Scientist: The target is the OCT domain of the GTPase Obg from Lactobacillus johnsonii: YKKPEDEGFKVERTGEHSFVVTGNKLERLVQRTNLDHTDGIMLLARKLKRLGVDEALRENGAVTGDDVSIADFTFEFVD

The starting binder is an antibody Fv: VH: QVQLQESGPGLVKPSQTLSLTCSFSGFSLTGRNDGVGWIRQPSGKGLEWLAYIYSSGNTYYNPSLKSRLTISKDTSKNQVSLKITSVTAADTAVYFCARVLHRVPGYWGQGTLVTVSS VL: DIQMTQSTSSLSASVGDRVTITCRASQRLSNSLAWYQQKPGKAVKLLIYYVSTLRSGVPSRFSGSGSGTDYTLTISSLQQEDFATYFCQQTYDYPLTFGQGTKLEIK

This is the structural model for those sequences.
Amino acid sequence: YKKPEDEGFKVERTGEHSFVVTGNKLERLVQRTNLDHTDGIMLLARKLKRLGVDEALRENGAVTGDDVSIADFTFEFVD
Amino acid sequence: QVQLQESGPGLVKPSQTLSLTCSFSGFSLTGRNDGVGWIRQPSGKGLEWLAYIYSSGNTYYNPSLKSRLTISKDTSKNQVSLKITSVTAADTAVYFCARVLHRVPGYWGQGTLVTVSS
Amino acid sequence: DIQMTQSTSSLSASVGDRVTITCRASQRLSNSLAWYQQKPGKAVKLLIYYVSTLRSGVPSRFSGSGSGTDYTLTISSLQQEDFATYFCQQTYDYPLTFGQGTKLEIK
Repeated sequence: YKKPEDEGFKVERTGEHSFVVTGNKLERLVQRTNLDHTDGIMLLARKLKRLGVDEALRENGAVTGDDVSIADFTFEFVD
Repeated sequence: QVQLQESGPGLVKPSQTLSLTCSFSGFSLTGRNDGVGWIRQPSGKGLEWLAYIYSSGNTYYNPSLKSRLTISKDTSKNQVSLKITSVTAADTAVYFCARVLHRVPGYWGQGTLVTVSS
Repeated sequence: DIQMTQSTSSLSASVGDRVTITCRASQRLSNSLAWYQQKPGKAVKLLIYYVSTLRSGVPSRFSGSGSGTDYTLTISSLQQEDFATYFCQQTYDYPLTFGQGTKLEIK
């Protein structure tokens, strides 16, 4: 049997300098991470890079300094 | 382009309320860690954090001024306001507003000078 | 409250010099440290956050390092435009606090 692709994500431009990334697993990852502490934010950034989010943002025209939102969290794209 | 501009009265008499407005553009307050805050700098001195307000409406105040500070936002106008009650000469400073992502003020306005004097 | 101390209030240096500015916290910060540049008449500029993450548009000659309670900002080859006042700030816990600043002047 075959499972739906829960690991997929989409990148959408929402403005000249802003993007949103949606996807069930990524949104759950953001929601489960303790983002009240810098260590949690840095860990999330490493996980997103490993999952190909940075590359997908770059392919969609993101440049360093652009806003990226996943679920209810916003960060700055750093290439 | 992220931009923030402070506006204020310039001169305030002791015991009055100081009201400041930050008008901003180039970003929306969308994430829970996205906010606007106020920092001040007395002439020739260091920077002092005053208050943050986040998109959720959660507020954080410097406890040394807490009972005197009120921060609020009007998202329909892209504005954040700060009030400081019962001002004294110690409140004379340049006041900056800034966009904050998770406690870090990454974009700052040019600042507005407020002088408290009789 | 977390106290941030920049023990040097003023430094003199020449263009091309390697400059190091230090900052000490009264407790461990767990990577929650930022550096700012201030020039008269200009907006304060964030240079580095999370100890060593360089802000977009900041020249690579700027770097940050440190851990625990001791942190440094380094300018590897000083340029004319780098003469300014530099502040550290902890972002670990409220109330958020800044160091007193280090003014970098032309020798």

Where do they meet?

Colleague: The target offers a helix bearing T38, D39, I41 and M42, strand residues including D67 and F73 to E76, and loop residues such as L35 to H37, T64 and D72. Numbering runs sequentially along each chain, without an antibody scheme. Every structure and outcome here is computed, and none is confirmed by experiment.

Scientist: VL N31, in CDR-L1, hydrogen-bonds to target D39 and rests against M42. Does VL N31Y retain less affinity than the starting design?

Colleague: No, it is predicted to retain about the same, so the starting design stays. The tyrosine lies against target T38 and M42 but gives up the bond to D39, perhaps an even trade.

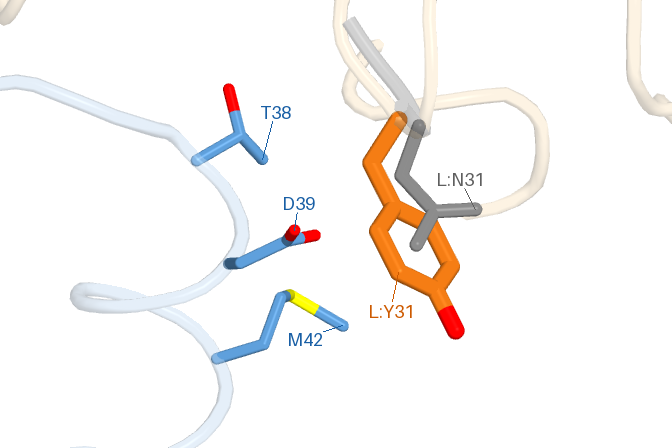
VL N31Y beside target T38, D39 and M42, with the old side chain gray, the new one orange and target residues blue. Here and below, any dashes link polar atoms that lie close in one sampled model; the discussion ignores those that don't recur across predictions.

Scientist: VH D34, in CDR-H1, has no stable contact with the target. Is binding preserved, improved or reduced following VH D34V?

Colleague: Improved, by prediction, and this becomes the best design so far. The valine meets target T74, and VH R99 gains a salt bridge to target E76. Removing a carboxylate near an acidic surface may help, as may giving threonine's methyl group a nonpolar neighbor.

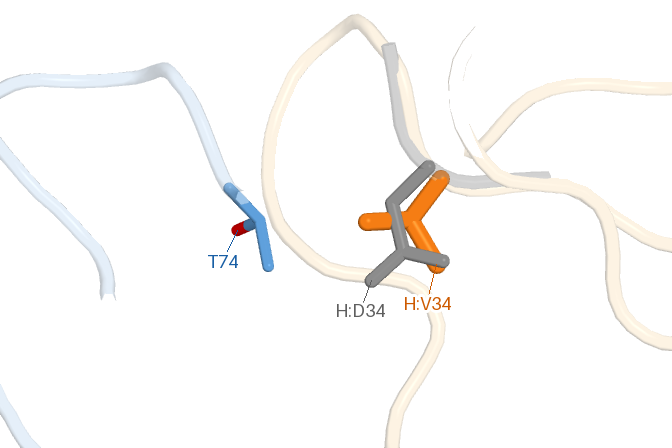
VH D34V beside target T74.

Scientist: Next door, VH N33 touches target F73 and T74 and hydrogen-bonds to the T74 backbone. Is VH N33S a better binder, a worse one or equivalent?

Colleague: A worse predicted binder, so asparagine stays. Serine keeps the hydrogen bond and the F73 contact but no longer packs against T74, while VH R32 loses its packing and salt bridge with target D72. Serine may be too short to seat this loop snugly.

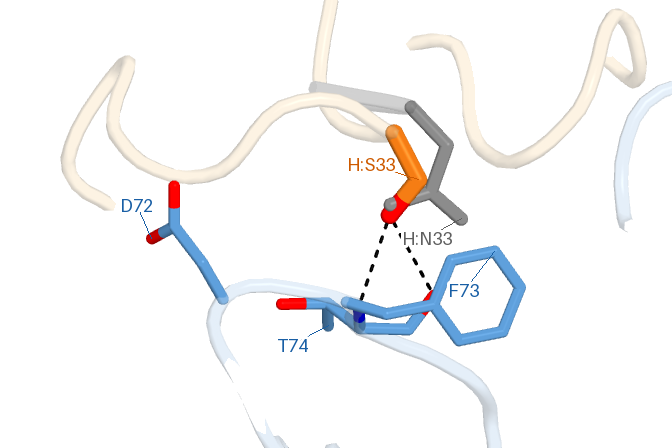
VH N33S with target D72, F73 and T74.

Scientist: In CDR-H3, VH L101 lies against target T74 and F75, while VH H102 touches target D36 and I41 and hydrogen-bonds to the L35 backbone. Would VH L101M with VH H102F bind any differently?

Colleague: Yes, more strongly in the prediction, and both are carried forward. Methionine keeps leucine's partners, and phenylalanine nestles among target L35, I41, F73 and F75. VH R32 now reaches target F73, and VL Y49 hydrogen-bonds to target E76. Meanwhile VH R32 and R99 lose their salt bridges to target D72 and E76, respectively, and VH N33 stops packing against target T74. Filling a hydrophobic patch plausibly outweighs those losses, though this design cannot separate the two mutations.

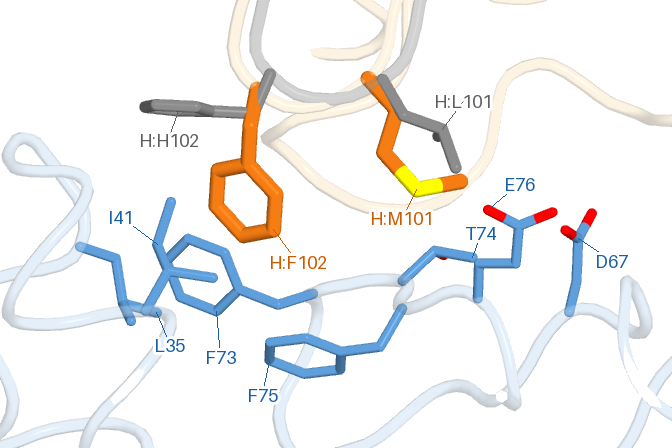
VH L101M and H102F with target L35, I41, D67 and F73 to E76.

Scientist: Would VH F102D, replacing that ring among target L35, I41, F73 and F75, likely compromise the hold?

Colleague: Yes, the predicted hold is far weaker, so phenylalanine stays. Aspartate touches only I41 and F73. VH R32 trades target F73 for its D72 salt bridge, and VL Y49 loses its bond to target E76. Burying a charge among nonpolar side chains is probably costly.

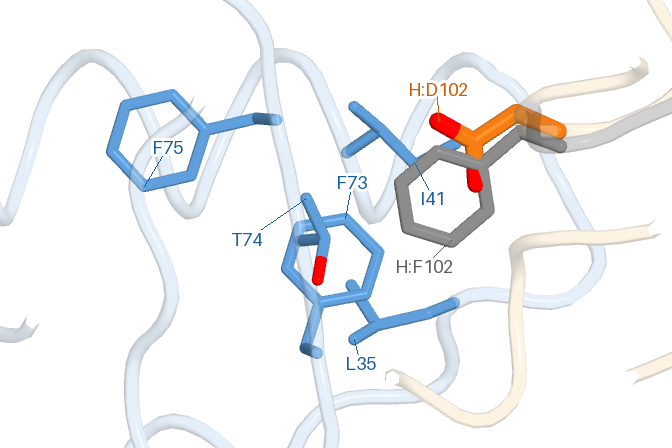
VH F102D with target L35, I41 and F73 to F75.

Scientist: VH G106, in CDR-H3, makes no lasting contact. True or false: VH G106R would cost some binding.

Colleague: False; predicted binding is about the same, and glycine stays. The arginine forms a salt bridge with target E76. VL R55 already pairs with that carboxylate, so another partner may add little.

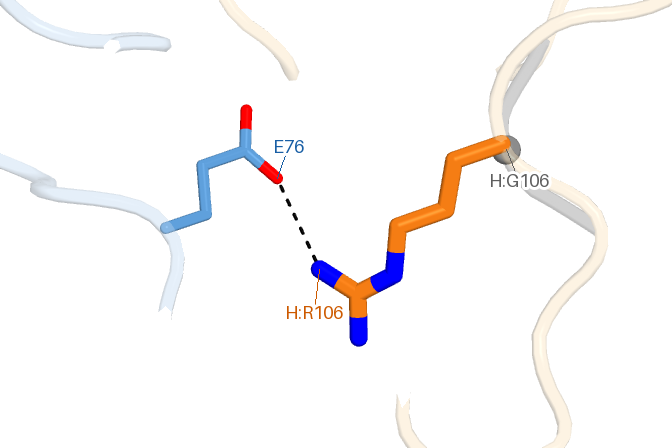
VH G106R beside target E76.

Scientist: VH R32, in CDR-H1, leans on target D72 and F73 and bonds backbone to backbone with D72. VL Y49, in the framework, hydrogen-bonds to target E76. Does VH R32Y with VL Y49V retain less affinity than the best design so far?

Colleague: Yes, it is predicted to retain less, and neither is kept. VH Y32 reproduces the arginine's contacts, whereas VL V49 loses touch with the target. That points toward the missing E76 bond, but neither mutation is tested alone.

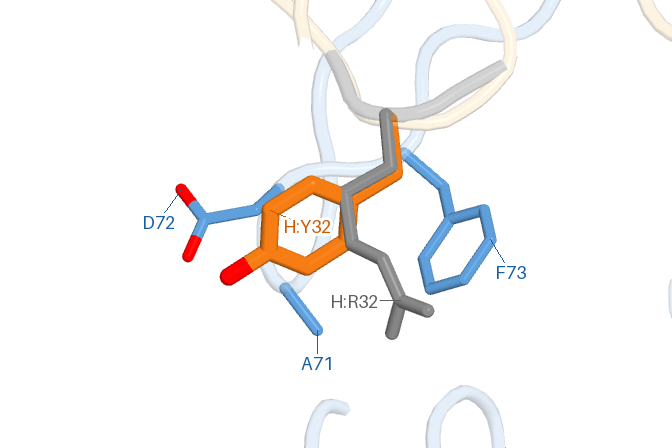
VH R32Y with target A71, D72 and F73.

Scientist: VH G31, in CDR-H1, only grazes target D72 to T74, and VL S56, in CDR-L2, sits against target T64. Is binding preserved, improved or reduced following VH G31S with VL S56E?

Colleague: Greatly reduced, by prediction, so both are dropped. No reliable bound arrangement emerges, leaving no contacts to explain it. The acidic target might repel glutamate, or CDR-H1 might need glycine's flexibility.

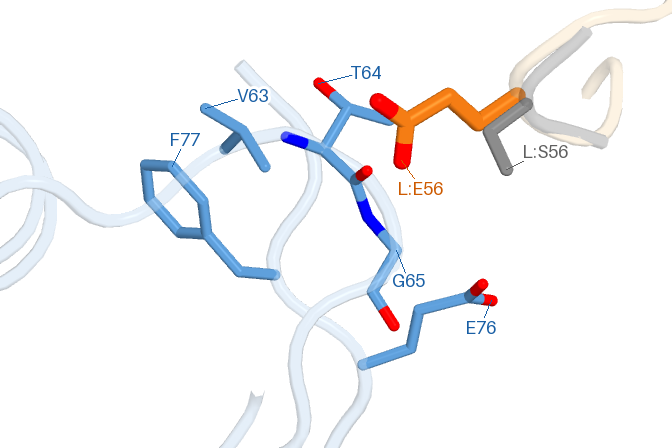
VL S56E laid onto the earlier design's pose, near target V63 to G65, E76 and F77.

Scientist: VH R103, in CDR-H3, hydrogen-bonds to the backbone of target D36, and VL Y92, in CDR-L3, brushes target H37. Evaluate VH R103K with VL Y92Q: better, worse or equivalent?

Colleague: Worse in computed binding, and neither is adopted. Lysine keeps the backbone bond, glutamine makes no consistent contact, and VL Y49 loses its bond to target E76. These changes don't reveal which mutation is responsible.

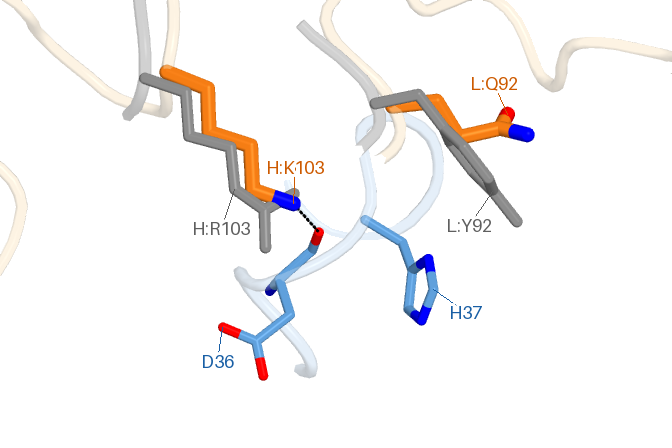
VH R103K and VL Y92Q with target D36 and H37.

Scientist: VL R55, in CDR-L2, forms a salt bridge with target E76. Would VL R55K bind any differently?

Colleague: Yes, it is expected to bind more strongly, making it the best design so far. Lysine keeps the salt bridge, and both it and VL Y49 now pack against E76. Its smaller charged group may let them close in around the glutamate.

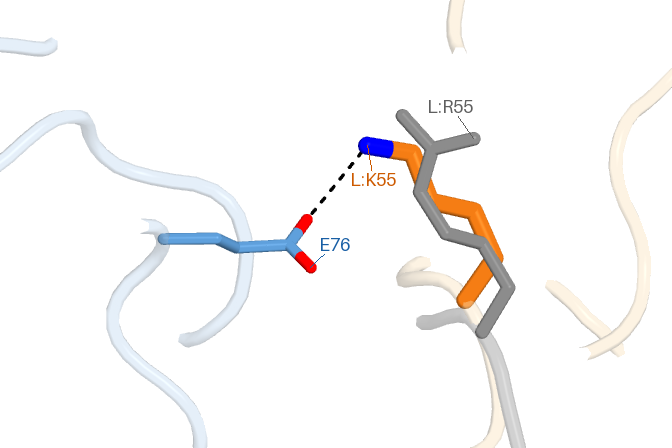
VL R55K beside target E76.

Scientist: In CDR-H3, VH R99 forms a salt bridge with target D67, and VH M101 covers target T74 and F75. Would VH R99H with VH M101V likely compromise the hold?

Colleague: Yes, severely in the prediction, so both are discarded. The antibody cannot be placed with confidence. Histidine is shorter and mostly neutral, so it probably cannot replace the salt bridge, and valine lacks methionine's reach. Either or both could matter.

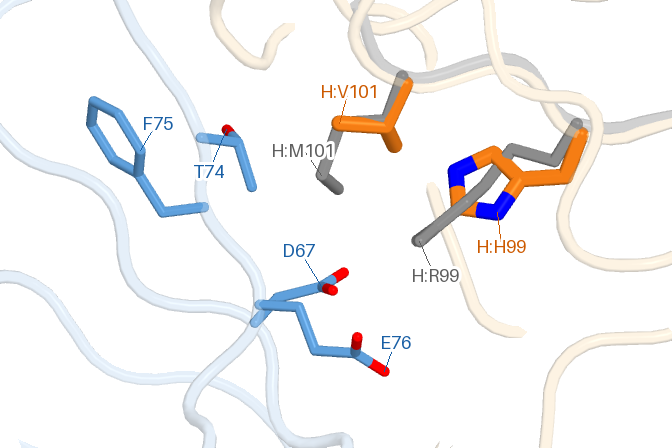
VH R99H and M101V laid onto the earlier design's pose, near target D67 and T74 to E76.

Scientist: VH F102 contacts target L35, I41, F73 and F75. True or false: restoring histidine with VH F102H would cost some binding.

Colleague: True, predicted binding falls, and phenylalanine stays. Histidine packs only against I41. VH R32 again trades target F73 for the D72 salt bridge, and at target E76, VL S56 gains a hydrogen bond while VL Y49 loses its packing. With VH M101 unchanged, this isolates a benefit of phenylalanine, probably its fuller cover of the hydrophobic patch.

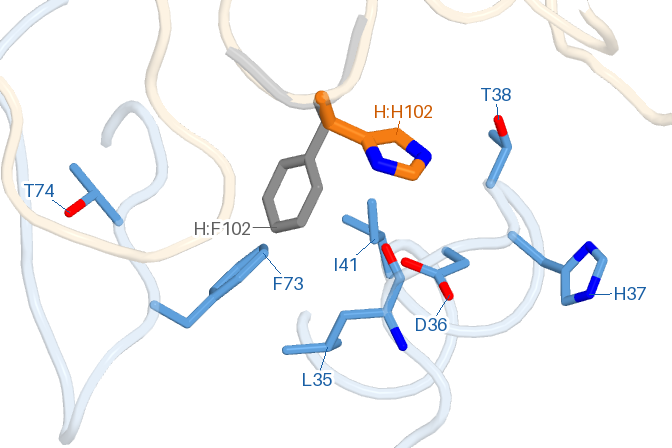
VH F102H with target L35 to T38, I41, F73 and T74.

Scientist: VL S32, in CDR-L1, hydrogen-bonds to target T38. Does VL S32D retain less affinity?

Colleague: Yes, its computed affinity is lower, so serine stays. Yet aspartate touches and hydrogen-bonds to target H37 and T38, including the T38 backbone, and VL N31 also gains contact with T38. The contacts don't explain the loss; fitting a larger polar group here and stripping away its water may cost more than the bonds repay.

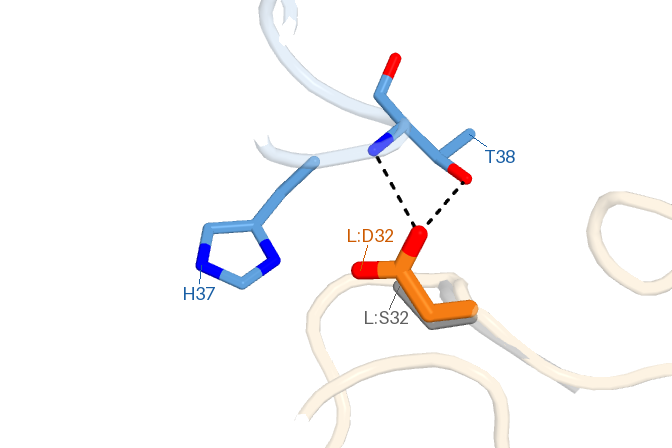
VL S32D with target H37 and T38.

Scientist: With VL K55 now present, VH F102 still sits among target L35, I41, F73 and F75. Is binding preserved, improved or reduced following VH F102D in this setting?

Colleague: Sharply reduced, by prediction, and it is again dropped. Aspartate reaches only I41. VH R32 and VL Y49 stop packing against target F73 and E76, respectively. Polar contacts gained by VH T30, VH R32 and VL S30 apparently cannot make up for a charge in the hydrophobic patch.

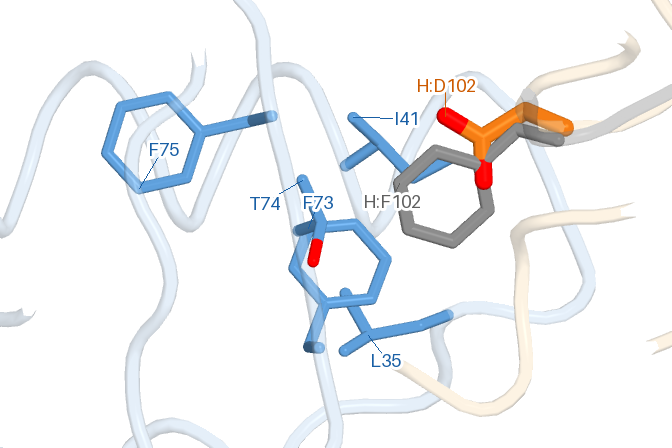
VH F102D among target L35, I41 and F73 to F75.

Scientist: VH V104, in CDR-H3, has no regular partner on the target. Would VH V104G bind any differently?

Colleague: Yes, far more weakly in the prediction, so valine stays. There is no dependable bound structure to inspect. Valine may brace the loop that presents VH M101, F102 and R103, whereas glycine could leave it too mobile.

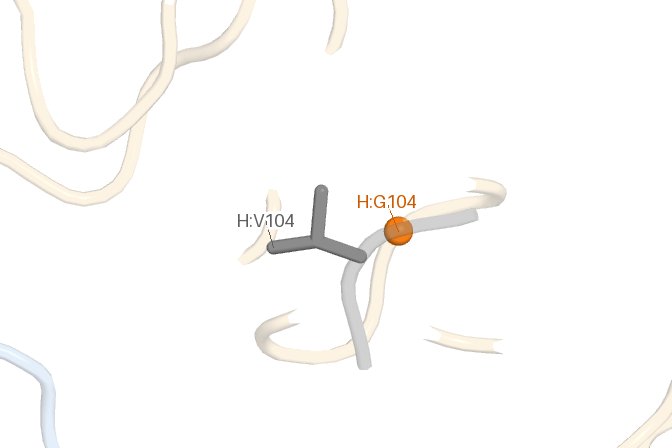
VH V104G laid onto the earlier design's pose, with no target residue close enough to draw.

Scientist: VH G106 still lacks a stable contact, and VL S32 bonds to target T38. Would combining VH G106R and VL S32D likely compromise the hold?

Colleague: Unlikely; the modelled hold stays about the same, and the pair is not kept. Arginine again bridges to target E76, and aspartate bonds to target H37 and T38. VH T30, VH R103 and VL N31 also gain hydrogen bonds. Since VL S32D alone fares worse, the arginine appears to offset its cost.

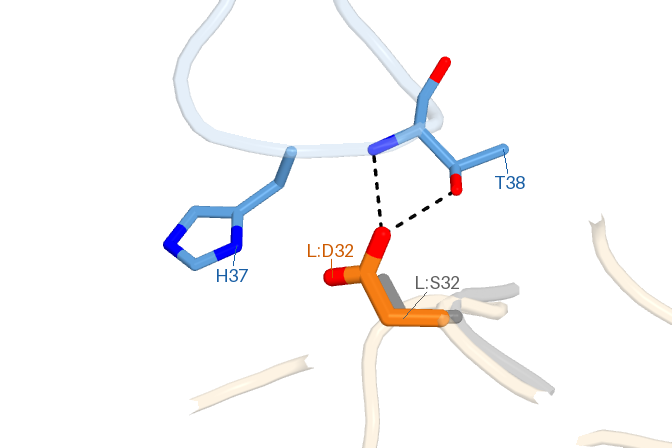
VL S32D beside target H37 and T38.

Scientist: Neither VH G57, in CDR-H2, nor VH V104 consistently touches the target. True or false: VH G57D with VH V104G would cost some binding.

Colleague: True, much of the predicted binding is lost, and neither is kept. The placement on the target is uncertain. VH V104G alone suffices for a large loss, so this says little about VH G57D.

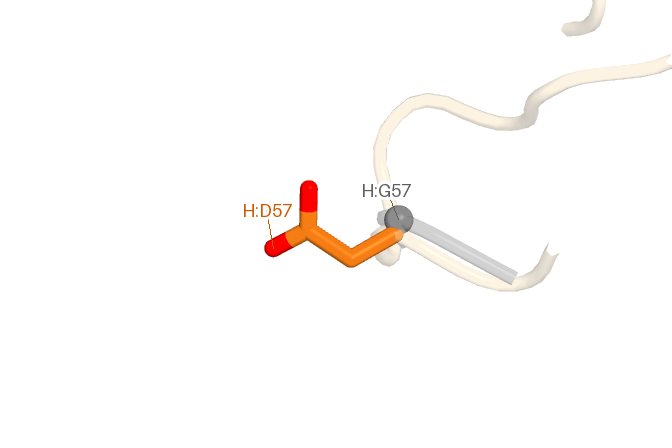
VH G57D laid onto the earlier design's pose, with no target residue near enough to show.

Scientist: Does VL S32Q, replacing the serine bonded to target T38, retain less affinity than the best design so far?

Colleague: Yes, far less is predicted, so serine remains. Glutamine still bonds to T38, but VL N31 loses its bond to target D39 and VL Y49 its packing against target E76, while VH T30 and VL S56 gain hydrogen bonds. As with aspartate, a larger side chain may fit poorly against the helix.

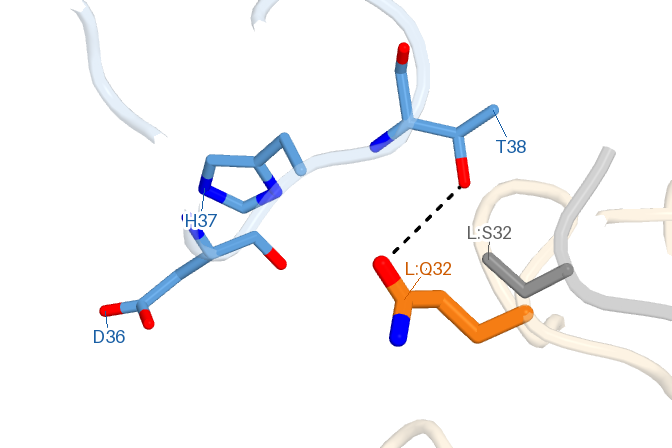
VL S32Q with target D36, H37 and T38.

Scientist: Which design is best overall?

Colleague: The one carrying VH D34V, L101M and H102F with VL R55K. It is predicted to bind far better than the start, with a confidently modelled interface: VH: QVQLQESGPGLVKPSQTLSLTCSFSGFSLTGRNVGVGWIRQPSGKGLEWLAYIYSSGNTYYNPSLKSRLTISKDTSKNQVSLKITSVTAADTAVYFCARVMFRVPGYWGQGTLVTVSS VL: DIQMTQSTSSLSASVGDRVTITCRASQRLSNSLAWYQQKPGKAVKLLIYYVSTLKSGVPSRFSGSGSGTDYTLTISSLQQEDFATYFCQQTYDYPLTFGQGTKLEIK

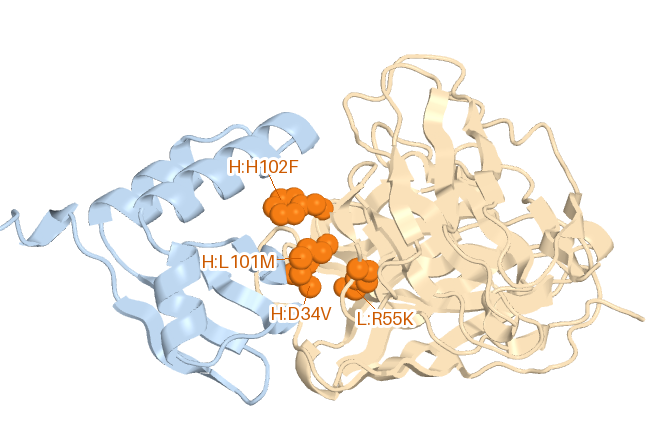
The whole final complex, with the target pale blue, the binder pale orange and side chains that differ from the start as orange spheres.

Scientist: What does this target want from a binder?

Colleague: The predictions favor a hydrophobic center with well-fitted polar contacts around it. Phenylalanine at VH 102 covers target L35, I41, F73 and F75. Nonpolar VH V34 and M101 lie along the strand at target T74, though methionine's own benefit is untested, and VL Y50 rests on the helix.

Around that center, they favor VH R99 opposite target D67, and VL K55 with Y49 around target E76. VH R32, N33 and R103 hydrogen-bond to the target's backbone, and a small serine suits VL 32 beside target T38. VH V104 is worth keeping, probably for loop shape.

They disfavor histidine and especially aspartate at VH 102, serine at VH 33, glycine at VH 104 and larger polar residues at VL 32. Extra hydrogen bonds or salt bridges do not by themselves raise predicted affinity.